Engineer: The binder covers a mostly helical surface, along with neighbouring loops, on dethiobiotin synthetase from Cyanobacteriota.

The target sequence is: MNYETARKILIDQTIATDENPEALLLRMQQGKPPIPGQITSILLALKVMFEGLKEATNIDRELAYALYSLTLKAQQLFAIGRKNGVDWPPLFKEDLLRIASACESIFSGVWQT

The starting design, an 89-residue minibinder, is: MSKAEKVLSYLDALEKYAIGEQKKNIEFQKEFVKGIIAGPGVTEEDLKDLRLILRFIKSFGEFLMRERPNDNAIGEWKRIKAEVERLLQ

This is the structural model for those sequences.
């Protein structure tokens, strides 16, 4: 799998890009659930990032910020939406926890299943 | 047909009814599955990845049933639904 393609997928999910109207964080800010396949592609892309970086000693700043955003900001937006009455899909919280675990694996260099 | 080859065929069948980001997601997932097929053997991690993709395939098929974009899309989902659900059990 192509590292650059997976990297772009992850960065495109953050609010940092205005060229992706379906970005996960933008949709969550609007109280909208993920589109079909979005979470699956994010999780697979995170695995590709882990494999490409497992022998690296650094992570580029843009990717690092995307990973930070997908963990912290996504959880904050989930909590805000729930407080405001958004009806999130039943397994969405578990999906966000899986994303956080994959991001932790990338930073630690050890894949946490 | 192997599990990975079946998953690739289901993605192929549904791809023509996806637009925008859904189409990009399916294209990415197809390349991922092709990597598994080309590999030396199916690992436990590969099986987990294939299960994750099967969850998407089911979710997209259910989306097609709700939106009813055309008879061909619904027909394709109905054709593969039973096997997709069996593989997810």
């Amino acid at each position: 799998m192509n590292y650059e393609t997976a990297r772009k997928i992850l960065i495109d999910q953050t609010i940092a890009t205005d060229e992706n109207p379906e970005a996960l964080l933008l949709r969550m800010q609007q109280g909208k659930p993920p589109i079909p396949g979005q979470i699956t592609s994010i999780l697979l892309a995170l695995k590709v990032m882990f494999e490409g970086l497992k022998e690296a000693t650094n992570i580029d700043r843009e990717l690092a910020y995307a990973l930070y955003s997908l963990t912290l900001k996504a959880q904050q937006l989930f909590a805000i939406g729930r407080k405001n009455g958004v009806d999130w899909p039943p397994l969405f919280k578990e999906d966000l926890l899986r994303i956080a675990s994959a991001c932790e694996s990338i930073f630690s260099g050890v894949w946490q299943t | 047909m192997s599990k990975a080859e079946k998953v690739l065929s289901y993605l192929d069948a549904l791809e023509k009814y996806a637009i925008g980001e859904q189409k990009k997601n399916i294209e990415f997932q197809k390349e991922f599955v092709k990597g598994i097929i080309a590999g030396p053997g199916v690992t436990e991690e590969d099986l987990k990845d294939l299960r994750l993709i099967l969850r998407f395939i089911k979710s997209f098929g259910e989306f097609l049933m709700r939106e009813r974009p055309n008879d061909n899309a619904i027909g394709e989902w109905k054709r593969i639904k039973a096997e997709v659900e069996r593989l997810l059990q």

How do they meet?

Analyst: The binder's second and third helices lie across the target's helical stretch from Gln38 to Val48 and the loop just before it. The structures and outcomes here are all computed predictions, with no measured affinities behind them. Each round is compared with the template, meaning the best design so far.

Engineer: Binder Lys48, on helix 3, only grazes target Thr113. What does K48N do?

Analyst: Affinity is expected to stay about the same, so the template keeps lysine. Asn48 makes no lasting contact with the target, and there was probably little to lose.

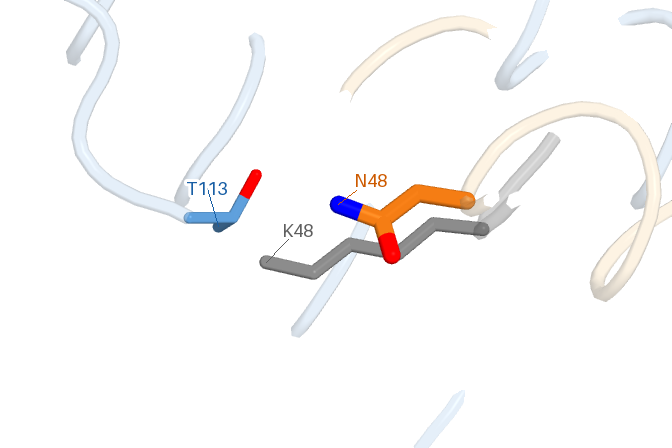
K48N is shown with target Thr113, with the old side chain gray, the new one orange and target residues blue. In every panel, a dashed line is a polar contact in that particular model; the text goes by what most predictions agree on, which may be fewer bonds.

Engineer: On helix 2, binder Glu21 rests against target Glu22. How about E21Q?

Analyst: No real change in affinity is expected, and the mutation is not kept. Gln21 lies against target Ile35 instead, apparently an even trade.

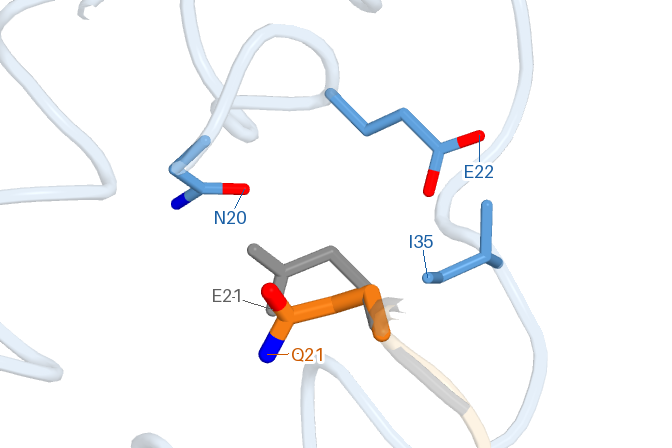
E21Q is shown with target Asn20, Glu22 and Ile35.

Engineer: Binder Asn25, on the same helix, sits against target Gly37 and Ser41 and hydrogen bonds to that serine. What happens with N25R?

Analyst: It is expected to reduce affinity greatly, so asparagine stays. The variant has no reliably predicted binding arrangement, which leaves no new contacts to read. Arginine may be too large for a spot so near the target backbone.

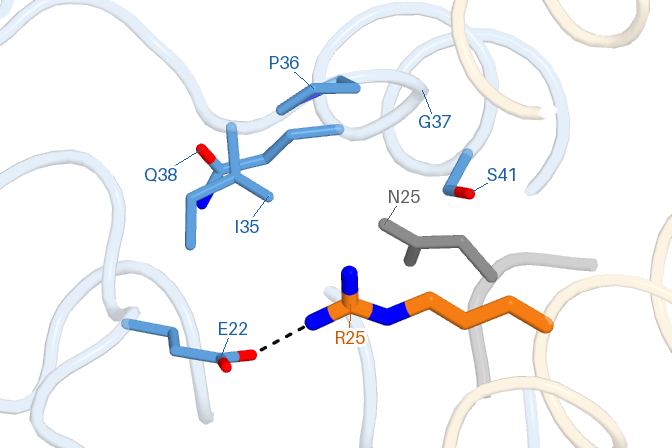
N25R is shown with target Glu22, Ile35, Pro36, Gly37, Gln38 and Ser41.

Engineer: And F32M? Binder Phe32, further along helix 2, touches target Met1, Leu44 and Val48.

Analyst: This is expected to be a much weaker binder, and it is set aside. Its placement on the target is uncertain. Methionine is hydrophobic too, but a flexible chain probably covers this nonpolar patch less well than a broad, rigid ring.

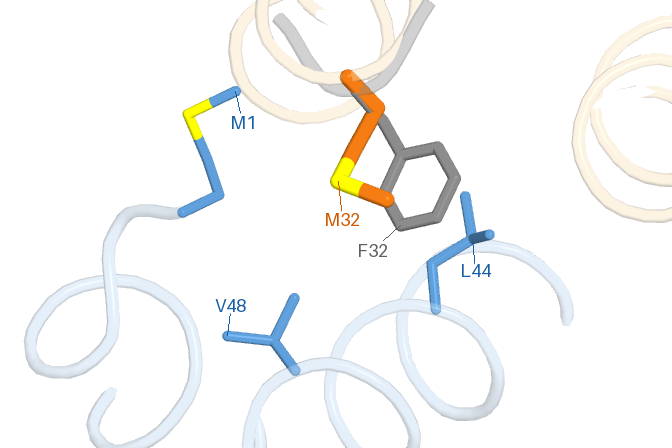
F32M is shown with target Met1, Leu44 and Val48.

Engineer: On helix 3, binder Phe56 lies over target Pro36, Gly37 and Thr40. How does F56I fare?

Analyst: A large drop in affinity is expected, and the template keeps phenylalanine. The modelled complex is too uncertain to say what Ile56 touches. Glycine leaves the target backbone exposed here, and a flat ring may cover it in a way that a shorter, branched side chain cannot.

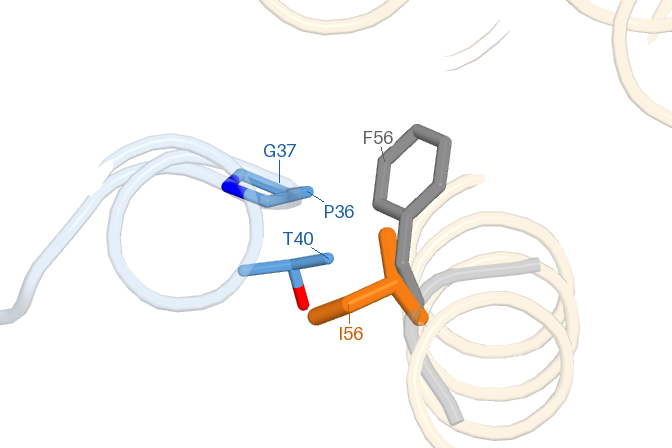
F56I is shown with target Pro36, Gly37 and Thr40.

Engineer: Binder Glu45, also on helix 3, forms a salt bridge with target Lys47. What comes of E45S?

Analyst: The mutation is expected to enhance affinity, and it enters the template. Ser45 hydrogen bonds to the same lysine. Binder Asp49 already pairs with that charge, so a short polar group may be enough here, and less costly to hold still than a long glutamate.

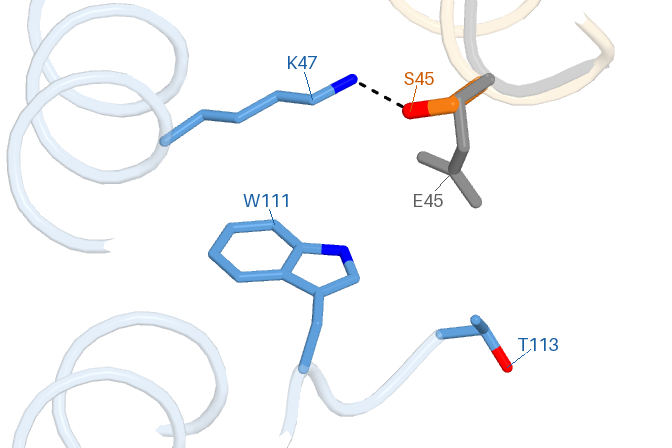
E45S is shown with target Lys47, Trp111 and Thr113.

Engineer: In this template, binder Glu21 touches both Glu22 and Ile35 of the target. What about E21R?

Analyst: That variant is expected to be a weaker binder and is dropped. Arg21 keeps both contacts, and adds a salt bridge to target Asp12 and a hydrogen bond to target Asn20. These look favorable, so the contacts do not explain the result. Pinning down a long, flexible side chain might cost more than they return.

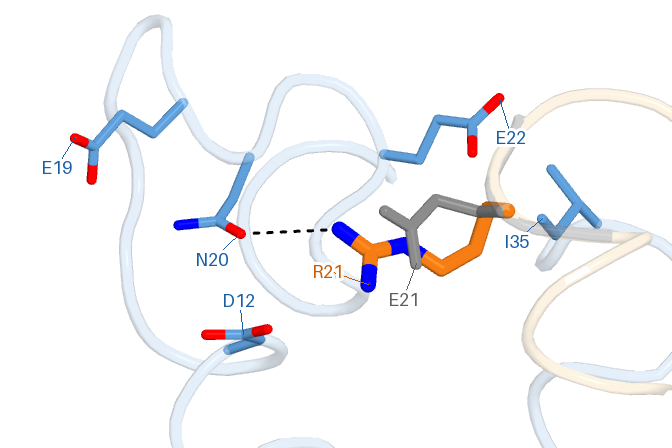
E21R is shown with target Asp12, Glu19, Asn20, Glu22 and Ile35.

Engineer: Binder Gln29, on helix 2, leans on target Thr40 and hydrogen bonds to target Ser41. What does Q29L give?

Analyst: It is expected to reduce affinity, so glutamine remains. Leu29 only brushes target Thr40, Ser41 and Leu44, and binder Phe28 loses its contact with target Thr5. A leucine side chain cannot hydrogen bond, which likely makes it a poor partner for the target's hydroxyl groups here.

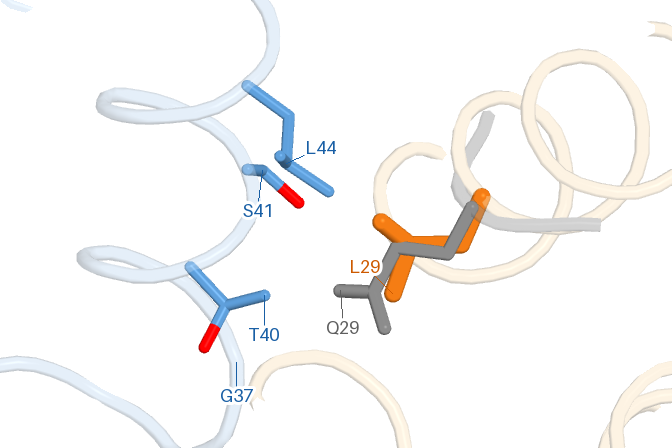
Q29L is shown with target Gly37, Thr40, Ser41 and Leu44.

Engineer: F32M comes up again, now alongside Ser45. Binder Phe32 still meets target Met1, Leu44 and Val48. How does this round go?

Analyst: Once more it is expected to reduce affinity sharply, and it is not carried forward. Again no dependable arrangement emerges. The same result on two templates strengthens the inference that this patch needs more than hydrophobicity alone.

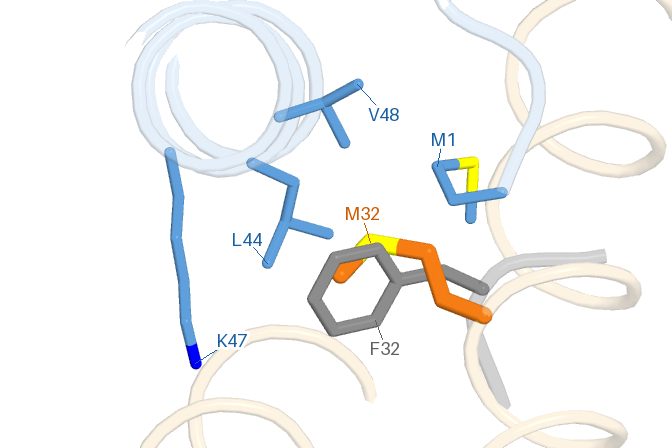
F32M is shown with target Met1, Leu44, Lys47 and Val48.

Engineer: Binder Phe60, on helix 3, contacts target Pro36. What is predicted for F60K?

Analyst: A far weaker binder is expected, so the template is unchanged. Where the variant would sit is unclear. Aromatic rings stack well against proline, and lysine probably gives up that fit while putting a charge among nonpolar neighbours.

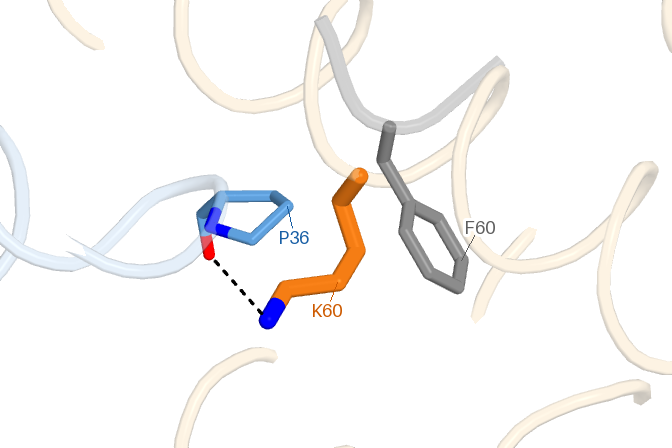
F60K is shown with target Pro36.

Engineer: E21G removes the side chain of binder Glu21, which lies against target Glu22 and Ile35. What follows?

Analyst: This is expected to enhance affinity greatly, and Gly21 joins Ser45 in the template. Gly21 makes a backbone hydrogen bond with target Glu22. Binder Asn25 also exchanges its earlier hydrogen bond to target Ser41 for one involving the backbone. Having no side chain may let the helix settle against the target loop. Loss of the negative charge is unlikely to be the whole reason, since E21Q removes it too.

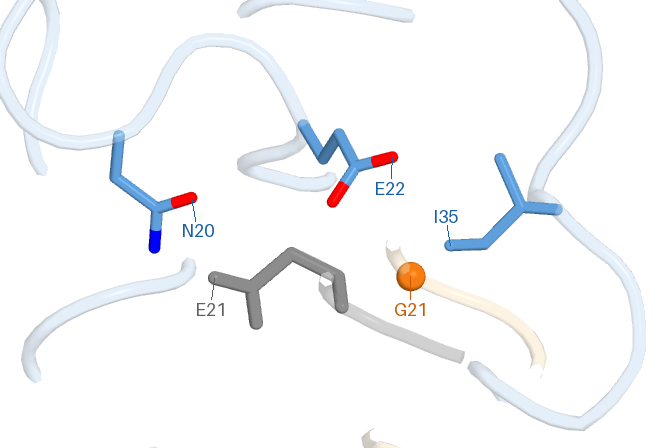
E21G is shown with target Asn20, Glu22 and Ile35.

Engineer: Binder Phe56 still covers target Pro36, Gly37 and Thr40. What about F56P?

Analyst: The variant is expected to be a weaker binder, and phenylalanine stays. Pro56 reaches only target Gly37. Elsewhere, binder Leu52 gains a backbone hydrogen bond to target Thr40, binder Arg55 gains a salt bridge to target Asp95, and binder Asn25 returns to its earlier bond with target Ser41. These apparently do not make up for the lost ring, and proline may also distort the helix.

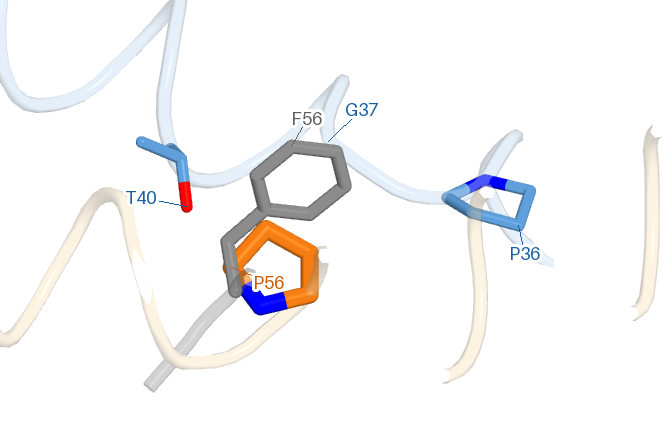
F56P is shown with target Pro36, Gly37 and Thr40.

Engineer: On helix 3, binder Asp49 touches target Leu44 and Lys47, forming a salt bridge with the lysine. How does D49W compare?

Analyst: Lower affinity is expected, so it is left out. Trp49 spreads over target Leu43, Leu44, Lys47 and Trp111, but the salt bridge is gone. Binder Ser45 also loses its hydrogen bond to that lysine, and binder Leu52 loses target Leu44. Binder Gln29 picks up that leucine, and binder Asn25 gains a hydrogen bond to target Ser41. Taking both polar partners from the lysine probably outweighs these additions.

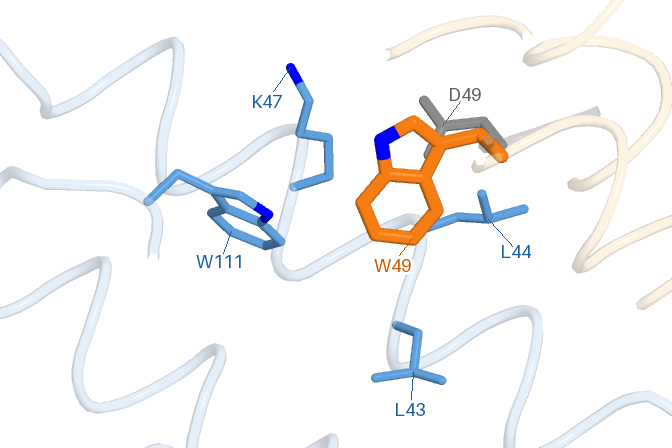
D49W is shown with target Leu43, Leu44, Lys47 and Trp111.

Engineer: Binder Gln22, on helix 2, rests on target Pro36. What does Q22E do?

Analyst: It is expected to make a stronger binder, and the template takes it on. The binder's new Glu22 rests on the same proline, so the contacts offer no explanation. With the shape nearly unchanged, a longer-range effect of the charge is one possibility.

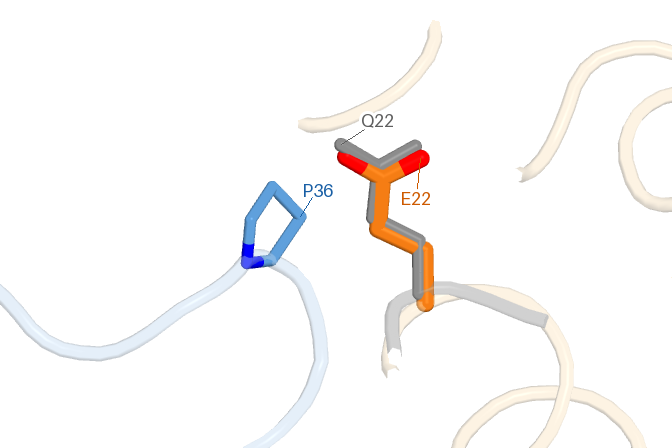
Q22E is shown with target Pro36.

Engineer: Binder Gly20, in the loop before helix 2, makes only glancing contact with target Glu22. And G20K?

Analyst: Affinity is expected to hold roughly level, and glycine is retained. Lys20 likewise just skims that glutamate. No salt bridge appears despite the opposite charges, which may be why nothing is gained.

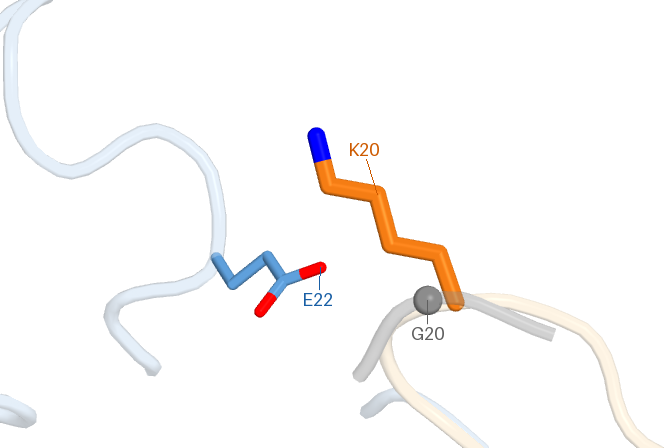
G20K is shown with target Glu22.

Engineer: Binder Asn25 now hydrogen bonds to the backbone of target Pro36, lies against target Gly37 and Gln38, and has a backbone hydrogen bond with target Ser41. What comes of N25L?

Analyst: It is expected to reduce affinity by a wide margin, so asparagine stays. Leu25 touches target Ile35, Gly37, Gln38 and Ser41 and keeps the backbone bond to the serine, but the bond to Pro36 disappears. Leucine probably covers a polar backbone group without satisfying it. Together with N25R, this suggests the site needs a side chain that is both compact and polar.

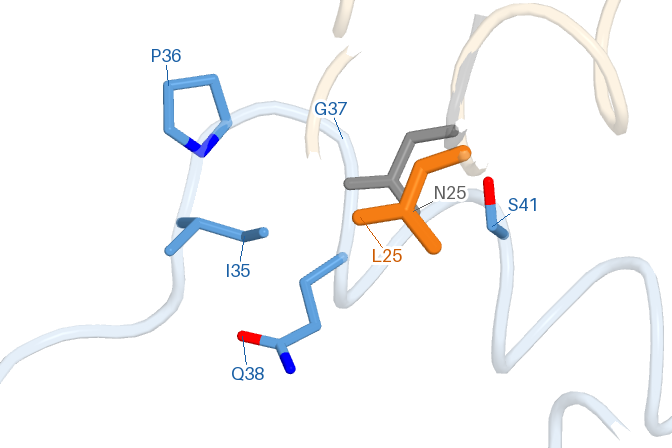
N25L is shown with target Ile35, Pro36, Gly37, Gln38 and Ser41.

Engineer: Binder Gly21 has its backbone hydrogen bond with target Glu22. What happens with G21Q?

Analyst: Little difference in affinity is expected, and the template keeps glycine. Gln21 gives up that bond and lies against target Glu22 and Ile35, which may compensate. Glutamine matches glutamate in the starting design yet matches glycine here, so the effect of this position may depend on its surroundings, which now include binder Glu22. Small size alone cannot be the rule.

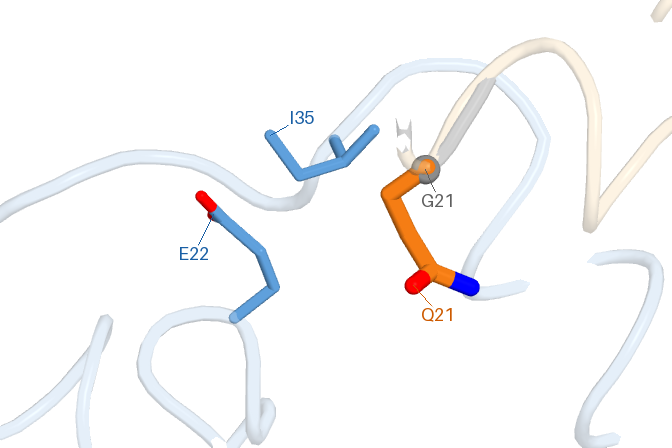
G21Q is shown with target Glu22 and Ile35.

Engineer: Which design ranks best overall?

Analyst: The one carrying E21G, Q22E and E45S. It is expected to be a much stronger binder than the starting design, and its interface is predicted with confidence.

Its sequence is: MSKAEKVLSYLDALEKYAIGGEKKNIEFQKEFVKGIIAGPGVTESDLKDLRLILRFIKSFGEFLMRERPNDNAIGEWKRIKAEVERLLQ

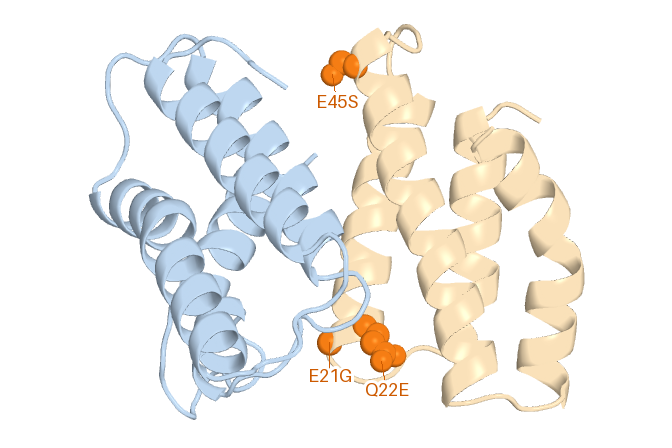
The whole final complex is shown with the target pale blue, the binder pale orange and the side chains that differ from the start as orange spheres.

Engineer: What does this target want from a binder?

Analyst: The predictions favor aromatic rings on two nonpolar patches: binder Phe32 against target Met1, Leu44 and Val48, and binder Phe56 and Phe60 around target Pro36. Binder Phe28, Leu52, Ile53 and Phe63 extend that coverage in the model, though no round tests them.

Between the patches, they favor amides at binder Asn25 and Gln29, which hydrogen bond to the target's loop backbone and Ser41. Target Lys47 is best served by short polar partners, binder Asp49 for the salt bridge and Ser45 for a hydrogen bond. Early in binder helix 2, glutamate is preferred at 22 and glycine at 21, where glutamine does about as well in the best design. Binder positions 20 and 48 seem indifferent to the changes tried.

The predictions argue against replacing the tested rings, even with other hydrophobic groups, and against leucine at binder position 25 or 29, arginine at 21 or 25, and tryptophan at 49. Extra contacts alone are not expected to enhance affinity, particularly when they cost a polar group on the target its partner.